# Mutating an antibody against a PaaI family thioesterase

How can an antibody grip an exposed β-sheet where small hydrophobic patches lie among acidic, basic and polar side chains? It has to cover the patches while giving the polar groups partners to replace the water they lose. That is the problem posed by this site on a PaaI family thioesterase from a Dehalococcoidales bacterium.

Target sequence: MPTSKENKEQQISLLTDKIKTEPITSFLQSEILEISEGYSRVSLVMRPEFQNFHGIVFGGIIMSLADQAFGSASNSMAYPSVASNLNVYFIASAKVGDTLTAEGRVIKSGRKAGFTEVTVVNQDNKLVARATGVTIPTKQGE

Starting antibody Fv: VH: EVQLVESGGGVVQPGRSLRLSCAASGFSFSRNAMHWVRQAPGRGLEWVAVILFSESDKHYVDSVKGRFTISRDNSKNTLYLQMNSLRAEDTAVYFCASPKGGGIARLQYWGQGTLVTVSS VL: DIQMTQSPSSLSASVGDRVTITCRASQSIGSRLNWYQQKPGKAPNLLIFANTVRASGVPSRFSGSGSGTEFTLTISSLQPEDFAAYYCLQHSKTPFTFGQGTRLEIK

Here is the predicted structure of the unmutated complex.
Amino acid sequence: MPTSKENKEQQISLLTDKIKTEPITSFLQSEILEISEGYSRVSLVMRPEFQNFHGIVFGGIIMSLADQAFGSASNSMAYPSVASNLNVYFIASAKVGDTLTAEGRVIKSGRKAGFTEVTVVNQDNKLVARATGVTIPTKQGE
Amino acid sequence: EVQLVESGGGVVQPGRSLRLSCAASGFSFSRNAMHWVRQAPGRGLEWVAVILFSESDKHYVDSVKGRFTISRDNSKNTLYLQMNSLRAEDTAVYFCASPKGGGIARLQYWGQGTLVTVSS
Amino acid sequence: DIQMTQSPSSLSASVGDRVTITCRASQSIGSRLNWYQQKPGKAPNLLIFANTVRASGVPSRFSGSGSGTEFTLTISSLQPEDFAAYYCLQHSKTPFTFGQGTRLEIK
């Protein structure tokens, strides 16, 4: 007979499998490193096709990685939830060959809205971006 | 300076057990996936196992499932491979390996290997 | 399991030659393919990750190409230190799998 904690772990395991097999995960070729209650960690290698006309990584790619971490962490607390907004601040540029890692942390999970922060670092733990966002639970309790 | 040093290899009879250790230094051990890769004498590389970031997130090659257990002690920066019910085909040099910078399987850092010989 | 078929199994070449080594996956693996070099008695050394990205310190004569199920490692001008064994690794799906290897020998 599973406990309440065991039920959450099973739900997170199912969520992780869904995210790993999502078409967007296959399109980006991102790696889902960890999903746990209120937390996520996702990495992405910056491939040549991700660069802009200046030869640096296009900001939309960094946003997409941040959004994966945001959605993964949010849905680990209140499944299903949809994004209302995501605000991304680009702190440093990324270049081809970098591996970026996004960490999502739920700050608050309420009945009406969830609040999540994301940090994005490169392979040297240098801060590349930060994000904040709000999710809306769509089937809370049912 | 990243260093990975394996130990615990030796000669054992079939059916016996060994525990391999990999001491890690020079990087954030707890933030990186850890792998075992083996190479039989004169043969190619075979991936054996990975341990990710939670205790339940472990994966193995089919030939060792139920016999080998990968584990880690983040307080000691040490990776382990418990090898039970050893068979002659488990004879190999065993390497530990780790990716750089948050990826799962970009195996950039390798130990020198430890030899396990399983023979009667 | 995803099988990786590597060819050729061995290759003889001279310094200065252009060399290609191929890996074929039994199903699509995207860009989740690495190339490794291994010298006798030593641990493998990462050359290429994400199919096309050279690891830090790897000379520009090494390049990776291909997509989906077929991947190629190219050495544009072979140097004496390049005589070694070469392996591809897929990490799209566990169990992760290496190709059987290519021994590159001096002619």

Every structure and outcome here is a computational prediction, with no laboratory measurement behind it. Numbering runs sequentially along each chain. Antibody residues carry VH or VL, and residues without a chain label are the target's.

At the outset, VH R31 forms a salt bridge with E103, close to the like-charged R41. VH F53 lies against L33, E34 and R41, while VH R106 hydrogen-bonds to T99. The VH I104 backbone and VL H91 both bond to E31. VL S31 and VL R32 engage the loop at Q29 and S30, and VL F49 and VL A50 cover V45. Each step mutates the current lead, initially this design, and is compared with it.

Step 1. Under VH F53->L and VL R32->A, the predicted interface becomes far weaker. The complex has no reliable pose, so the new contacts are unknown. Leucine offers less surface to L33, E34 and R41, and alanine cannot reproduce arginine's hydrogen bonds to the Q29 and S30 backbone. Either loss could be responsible, and neither mutation is kept.

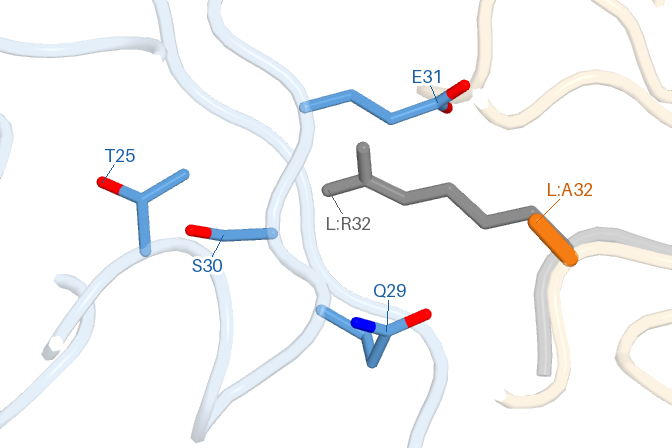
VL R32->A near Q29, S30 and E31, overlaid on the earlier pose, with the old side chain gray, the new one orange and target residues blue. Throughout, dashed lines are the polar contacts of just the one model drawn; some don't hold up in repeat predictions, and the text doesn't count them.

Step 2. Following VH F53->L and VL A50->K, modelled binding is greatly reduced. Again no dependable pose emerges. A long, charged lysine may fit badly where alanine rests against V45. The leucine, common to both steps so far, is also suspect, though never tested alone. The lead stands.

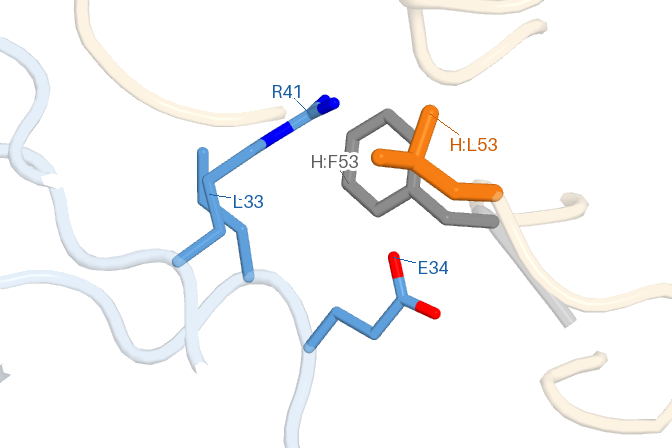
VH F53->L beside L33, E34 and R41, overlaid on the earlier pose.

Step 3. The modelled interface after VH R31->W and VH I104->T is less stable. Tryptophan lies against R41 and T101 but gives up the E103 salt bridge and a backbone hydrogen bond to R41. Threonine adds a hydrogen bond to E31 but loses isoleucine's contact with L33. The gains apparently fail to cover the losses, and both mutations are dropped.

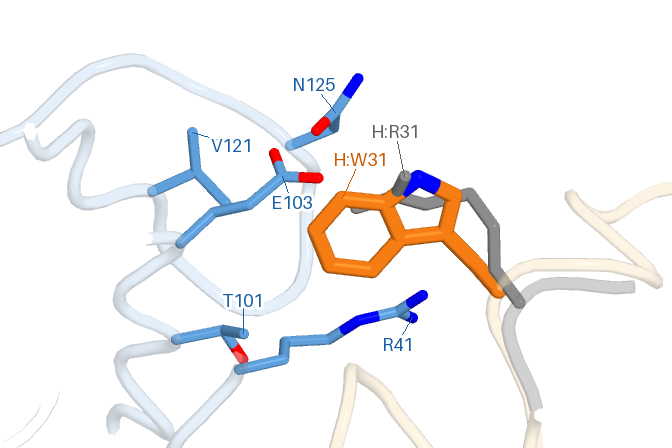
VH R31->W among R41, T101 and E103.

Step 4. Here's the takeaway for VH F53->M and VL R32->K: predicted binding improves. Methionine keeps contact with L33 and R41 but leaves E34. Lysine still lies along Q29 and bonds to the S30 backbone, without the bond to Q29. Fewer contacts do not explain a gain, though these flexible side chains may settle more comfortably. The pair enters the current lead together.

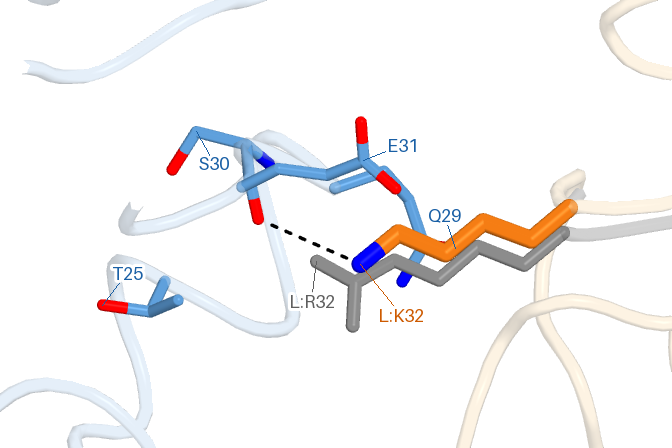
VL R32->K next to Q29, S30 and E31.

Step 5. Under VH A105->G, the computed affinity hardly moves. Both residues only graze E31, so the methyl group seems to contribute little. The lead keeps alanine.

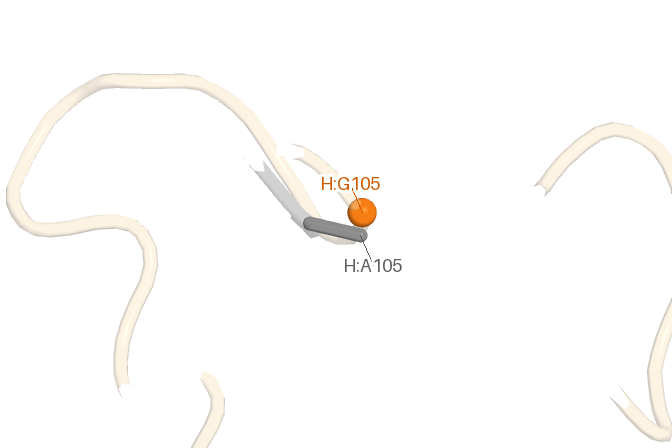
VH A105->G, with no target residue near enough to be drawn.

Step 6. With VH S54->G, the predicted interface is about as strong as before. Neither residue makes a lasting target contact, which fits the lack of effect. Serine stays.

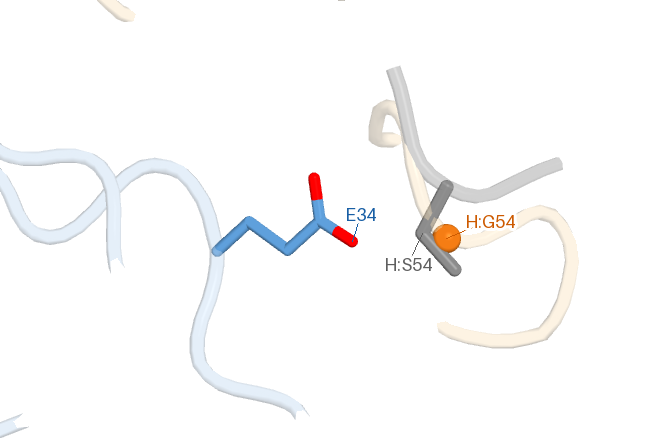
VH S54->G near E34.

Step 7. Following VH G102->Y and VH G103->Y, predicted binding falls sharply. No reliable pose remains. The glycines skim the sheet, VH G102 at T99 and VH G103 at E31, L33, S43 and T99. Two aromatic rings probably cannot fit there, or the loop may need glycine's backbone freedom. The lead is unchanged.

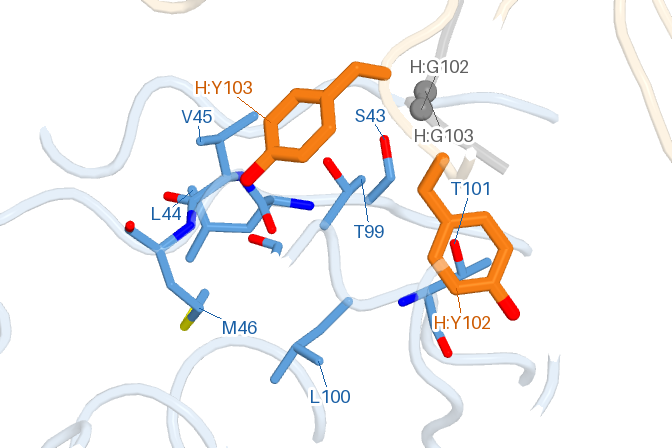
VH G102->Y and VH G103->Y against S43, V45, T99 and T101, overlaid on the earlier pose.

Step 8. The interface after VH S54->L and VH G102->S is predicted to be less stable. Leucine only brushes I35, and serine loses glycine's light touch on T99, although VL V53 gains contact with G97. Even a small side chain may disturb the glycine stretch, but the two effects cannot be separated. Neither mutation is retained.

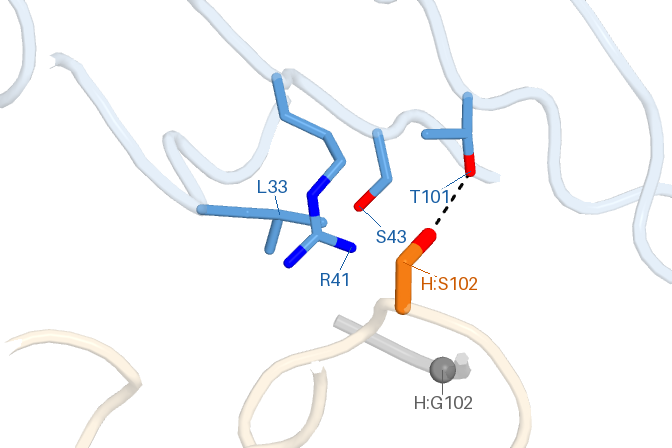
VH G102->S near L33, R41, S43 and T101, with the earlier antibody overlaid on the new pose.

Step 9. For VL S31->R and VL A50->S, modelled binding deteriorates. Arginine keeps the backbone bond to Q29, lies against Q29 and R47, and forms a salt bridge with E49, but brings positive charge close to R47. Serine still meets V45, and VL K32 loses its bond to S30. Charge repulsion or a hydroxyl against valine could outweigh the new salt bridge. The lead stands.

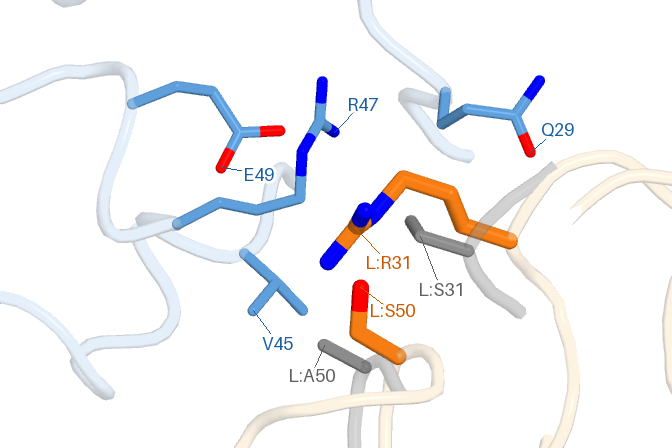
VL S31->R and VL A50->S beside Q29, V45, R47 and E49.

Step 10. Under VL V53->I, the computed affinity moves upward. Valine hardly reaches P48 and G97, whereas isoleucine settles against G97. Glycine leaves its backbone exposed, and one extra carbon plausibly closes the gap to it. Meanwhile VL S31 gains a hydrogen bond to Q29, and VL K32 loses its bond to S30. This variant becomes the current lead.

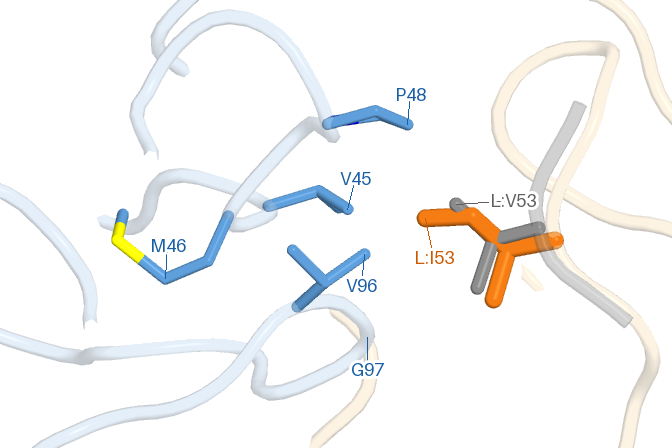
VL V53->I near P48, V96 and G97.

Step 11. With VH D57->T and VL S31->Y, the predicted interface becomes stronger. Tyrosine preserves the backbone bond to Q29 and replaces serine's additional hydrogen bond with packing against Q29 and R47. A neutral ring can cover arginine without repelling it. Threonine loses aspartate's faint contact with K20. Elsewhere, VH R31 bonds to N125, VH L52 takes over L33, and VH M53 rests on R41. Tyrosine is the likelier contributor, but it is not isolated, and both mutations are carried forward.

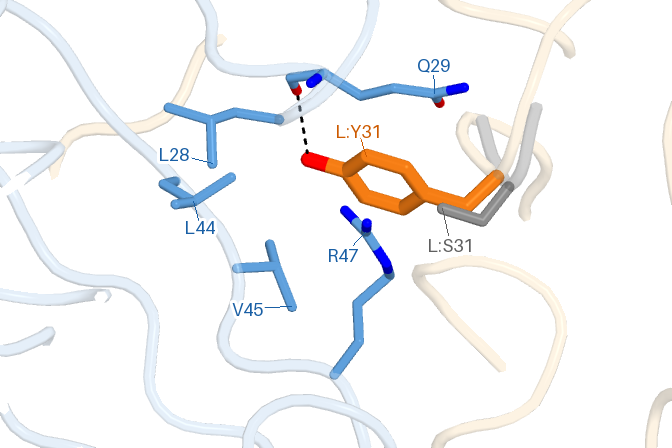
VL S31->Y alongside Q29 and R47.

Step 12. Following VL Y31->S and VL K32->R, modelled binding is reduced. Restoring these starting residues recovers hydrogen bonds to the Q29 and S30 backbone but removes the ring from Q29 and R47. VH R31 loses N125, VH K100 loses Q123, and L33 passes from VH L52 back to VH M53. The recovered bonds appear insufficient to compensate, so the lead stays.

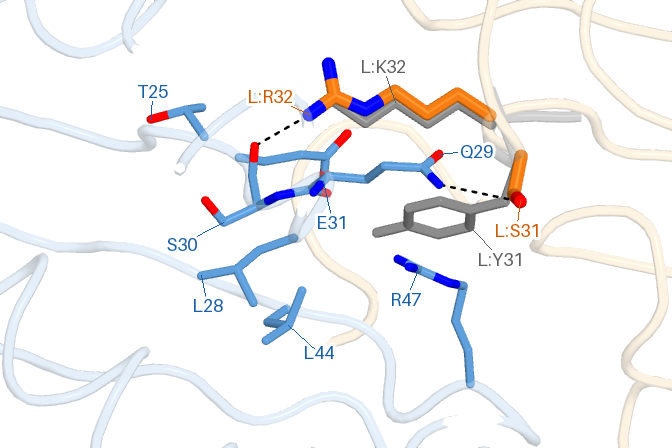
VL Y31->S and VL K32->R around Q29, S30 and R47.

Step 13. The predicted interface after VH G102->D and VL Y31->K is far less stable. Like arginine in step 9, lysine pairs with E49 while approaching the positive R47, and it gives up tyrosine's packing on Q29. Aspartate only grazes S43, T99 and Q123, with no salt bridge to offset its charge, and VH R106 loses its bond to T99. Either new charge could be costly, and both are discarded.

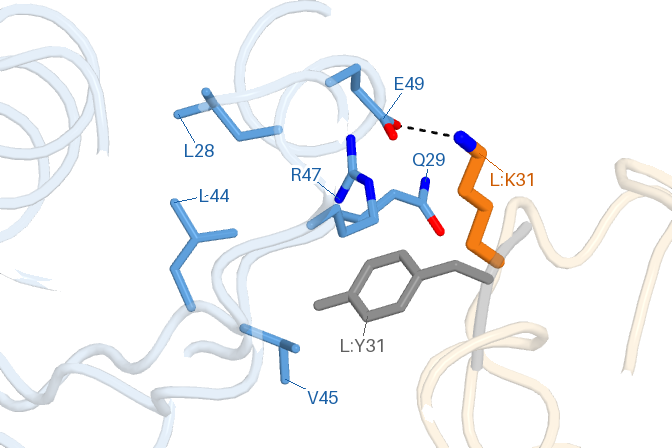
VL Y31->K near Q29, R47 and E49.

Step 14. For VL Y31->S and VL K32->Y, predicted binding deteriorates severely. No trustworthy pose is found. This variant differs from that of step 12 only in having tyrosine for arginine at VL 32, which suggests that a ring cannot replace a slender, basic side chain there. The lead is retained.

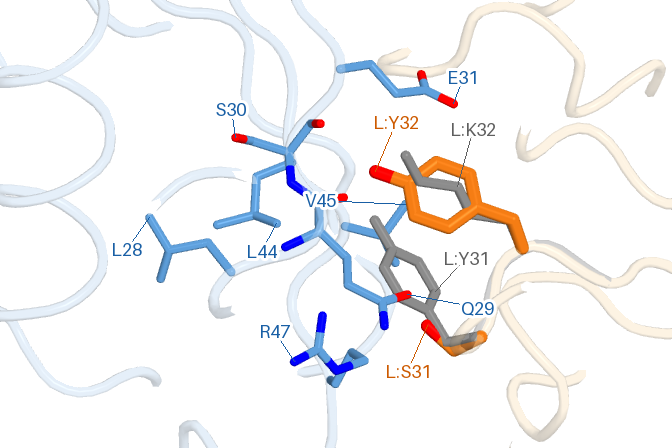
VL K32->Y and VL Y31->S near Q29, S30, E31 and R47, overlaid on the earlier pose.

Step 15. Under VL K32->T, the computed affinity moves steeply downward. This single mutation leaves no reliable pose, although lysine's only steady contact is with Q29. Threonine may be too short to lie along that residue, and losing positive charge near E31 may matter too. Lysine stays.

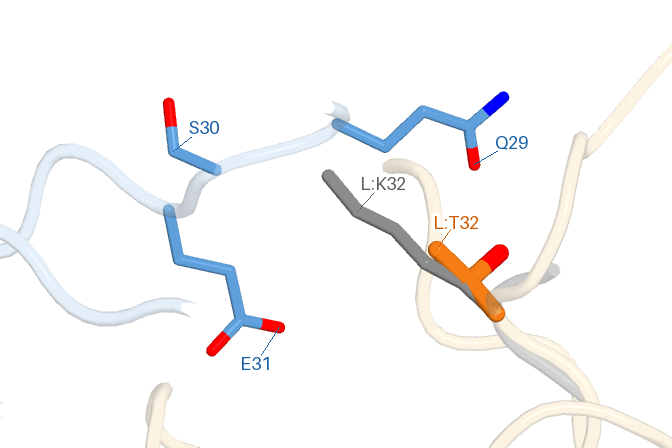
VL K32->T beside Q29, S30 and E31, overlaid on the earlier pose.

Step 16. With VH R31->W and VH R106->K, the modelled interface becomes weaker. Tryptophan rests against R41 and E103 but forfeits the salt bridge and the N125 hydrogen bond. Lysine keeps the charge of VH R106 yet loses its bonds to T99 and the G97 backbone, suggesting that these depend on arginine's reach and multiple donors. Neither mutation is kept.

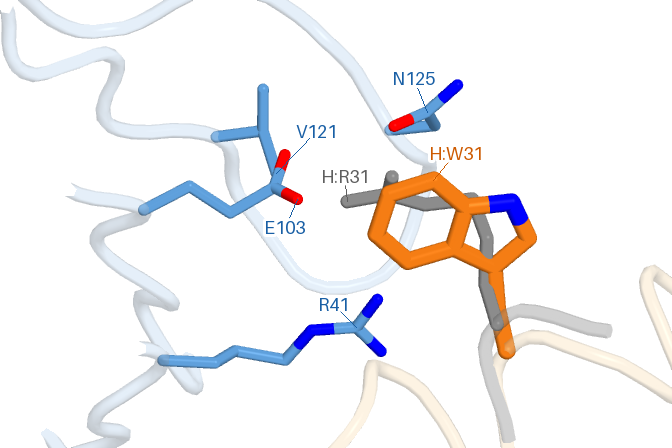
VH R31->W among R41, E103 and N125.

Step 17. Following VH S28->I and VL H91->R, predicted binding is greatly reduced. Isoleucine, like serine, only brushes N125. Arginine turns histidine's hydrogen bond to E31 into a salt bridge, while VH K100 loses Q123 and VH M53 replaces VH L52 on L33. These contacts do not readily explain so large a drop, though the longer arginine may force the interface to shift. The lead stands.

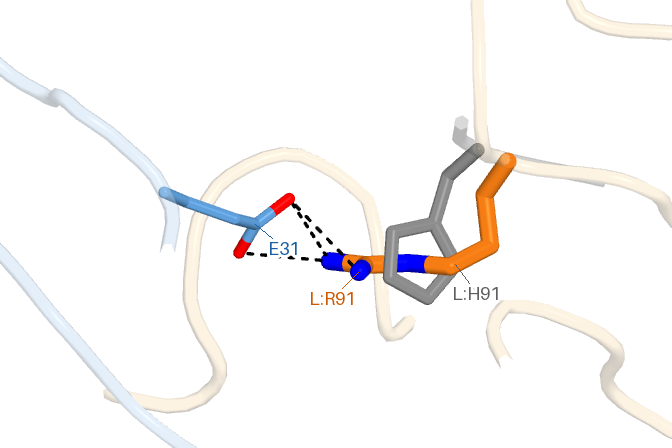
VL H91->R facing E31.

The best design overall comes from step 11 and carries VH F53->M, VH D57->T, VL S31->Y, VL R32->K and VL V53->I. It has a confidently modelled interface and is predicted to bind far better than the starting antibody.

Final sequence: VH: EVQLVESGGGVVQPGRSLRLSCAASGFSFSRNAMHWVRQAPGRGLEWVAVILMSESTKHYVDSVKGRFTISRDNSKNTLYLQMNSLRAEDTAVYFCASPKGGGIARLQYWGQGTLVTVSS VL: DIQMTQSPSSLSASVGDRVTITCRASQSIGYKLNWYQQKPGKAPNLLIFANTIRASGVPSRFSGSGSGTEFTLTISSLQPEDFAAYYCLQHSKTPFTFGQGTRLEIK

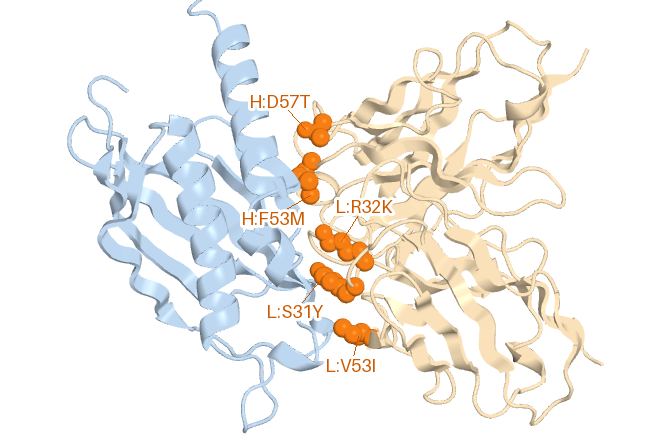
The final complex, with the target pale blue, the antibody pale orange and the side chains that differ from the start as orange spheres.

What does this target want? At the Q29 loop, the predictions favor a neutral aromatic at VL 31, reaching R47, and a long, basic side chain at VL 32. They favor hydrophobic cover for V45 and G97 from VL F49, VL A50 and VL I53, and for L33 and R41 from VH L52 and VH M53. The preferred polar anchors are VH R31 for E103 and N125, VH R106 for T99 and G97, and VL H91 with the VH I104 backbone for E31. Glycines at VH 102 and VH 103 appear to let that loop lie close to the sheet, where the VH G103 backbone bonds to S43.

The predictions most directly disfavor threonine or tyrosine at VL 32. With less certainty, because the mutations come in pairs, they argue against side chains in the glycine stretch, positive charge at VL 31, leucine at VH 53 and replacing either anchoring arginine. A new salt bridge is no guarantee either: every variant that gains one here is predicted to bind worse.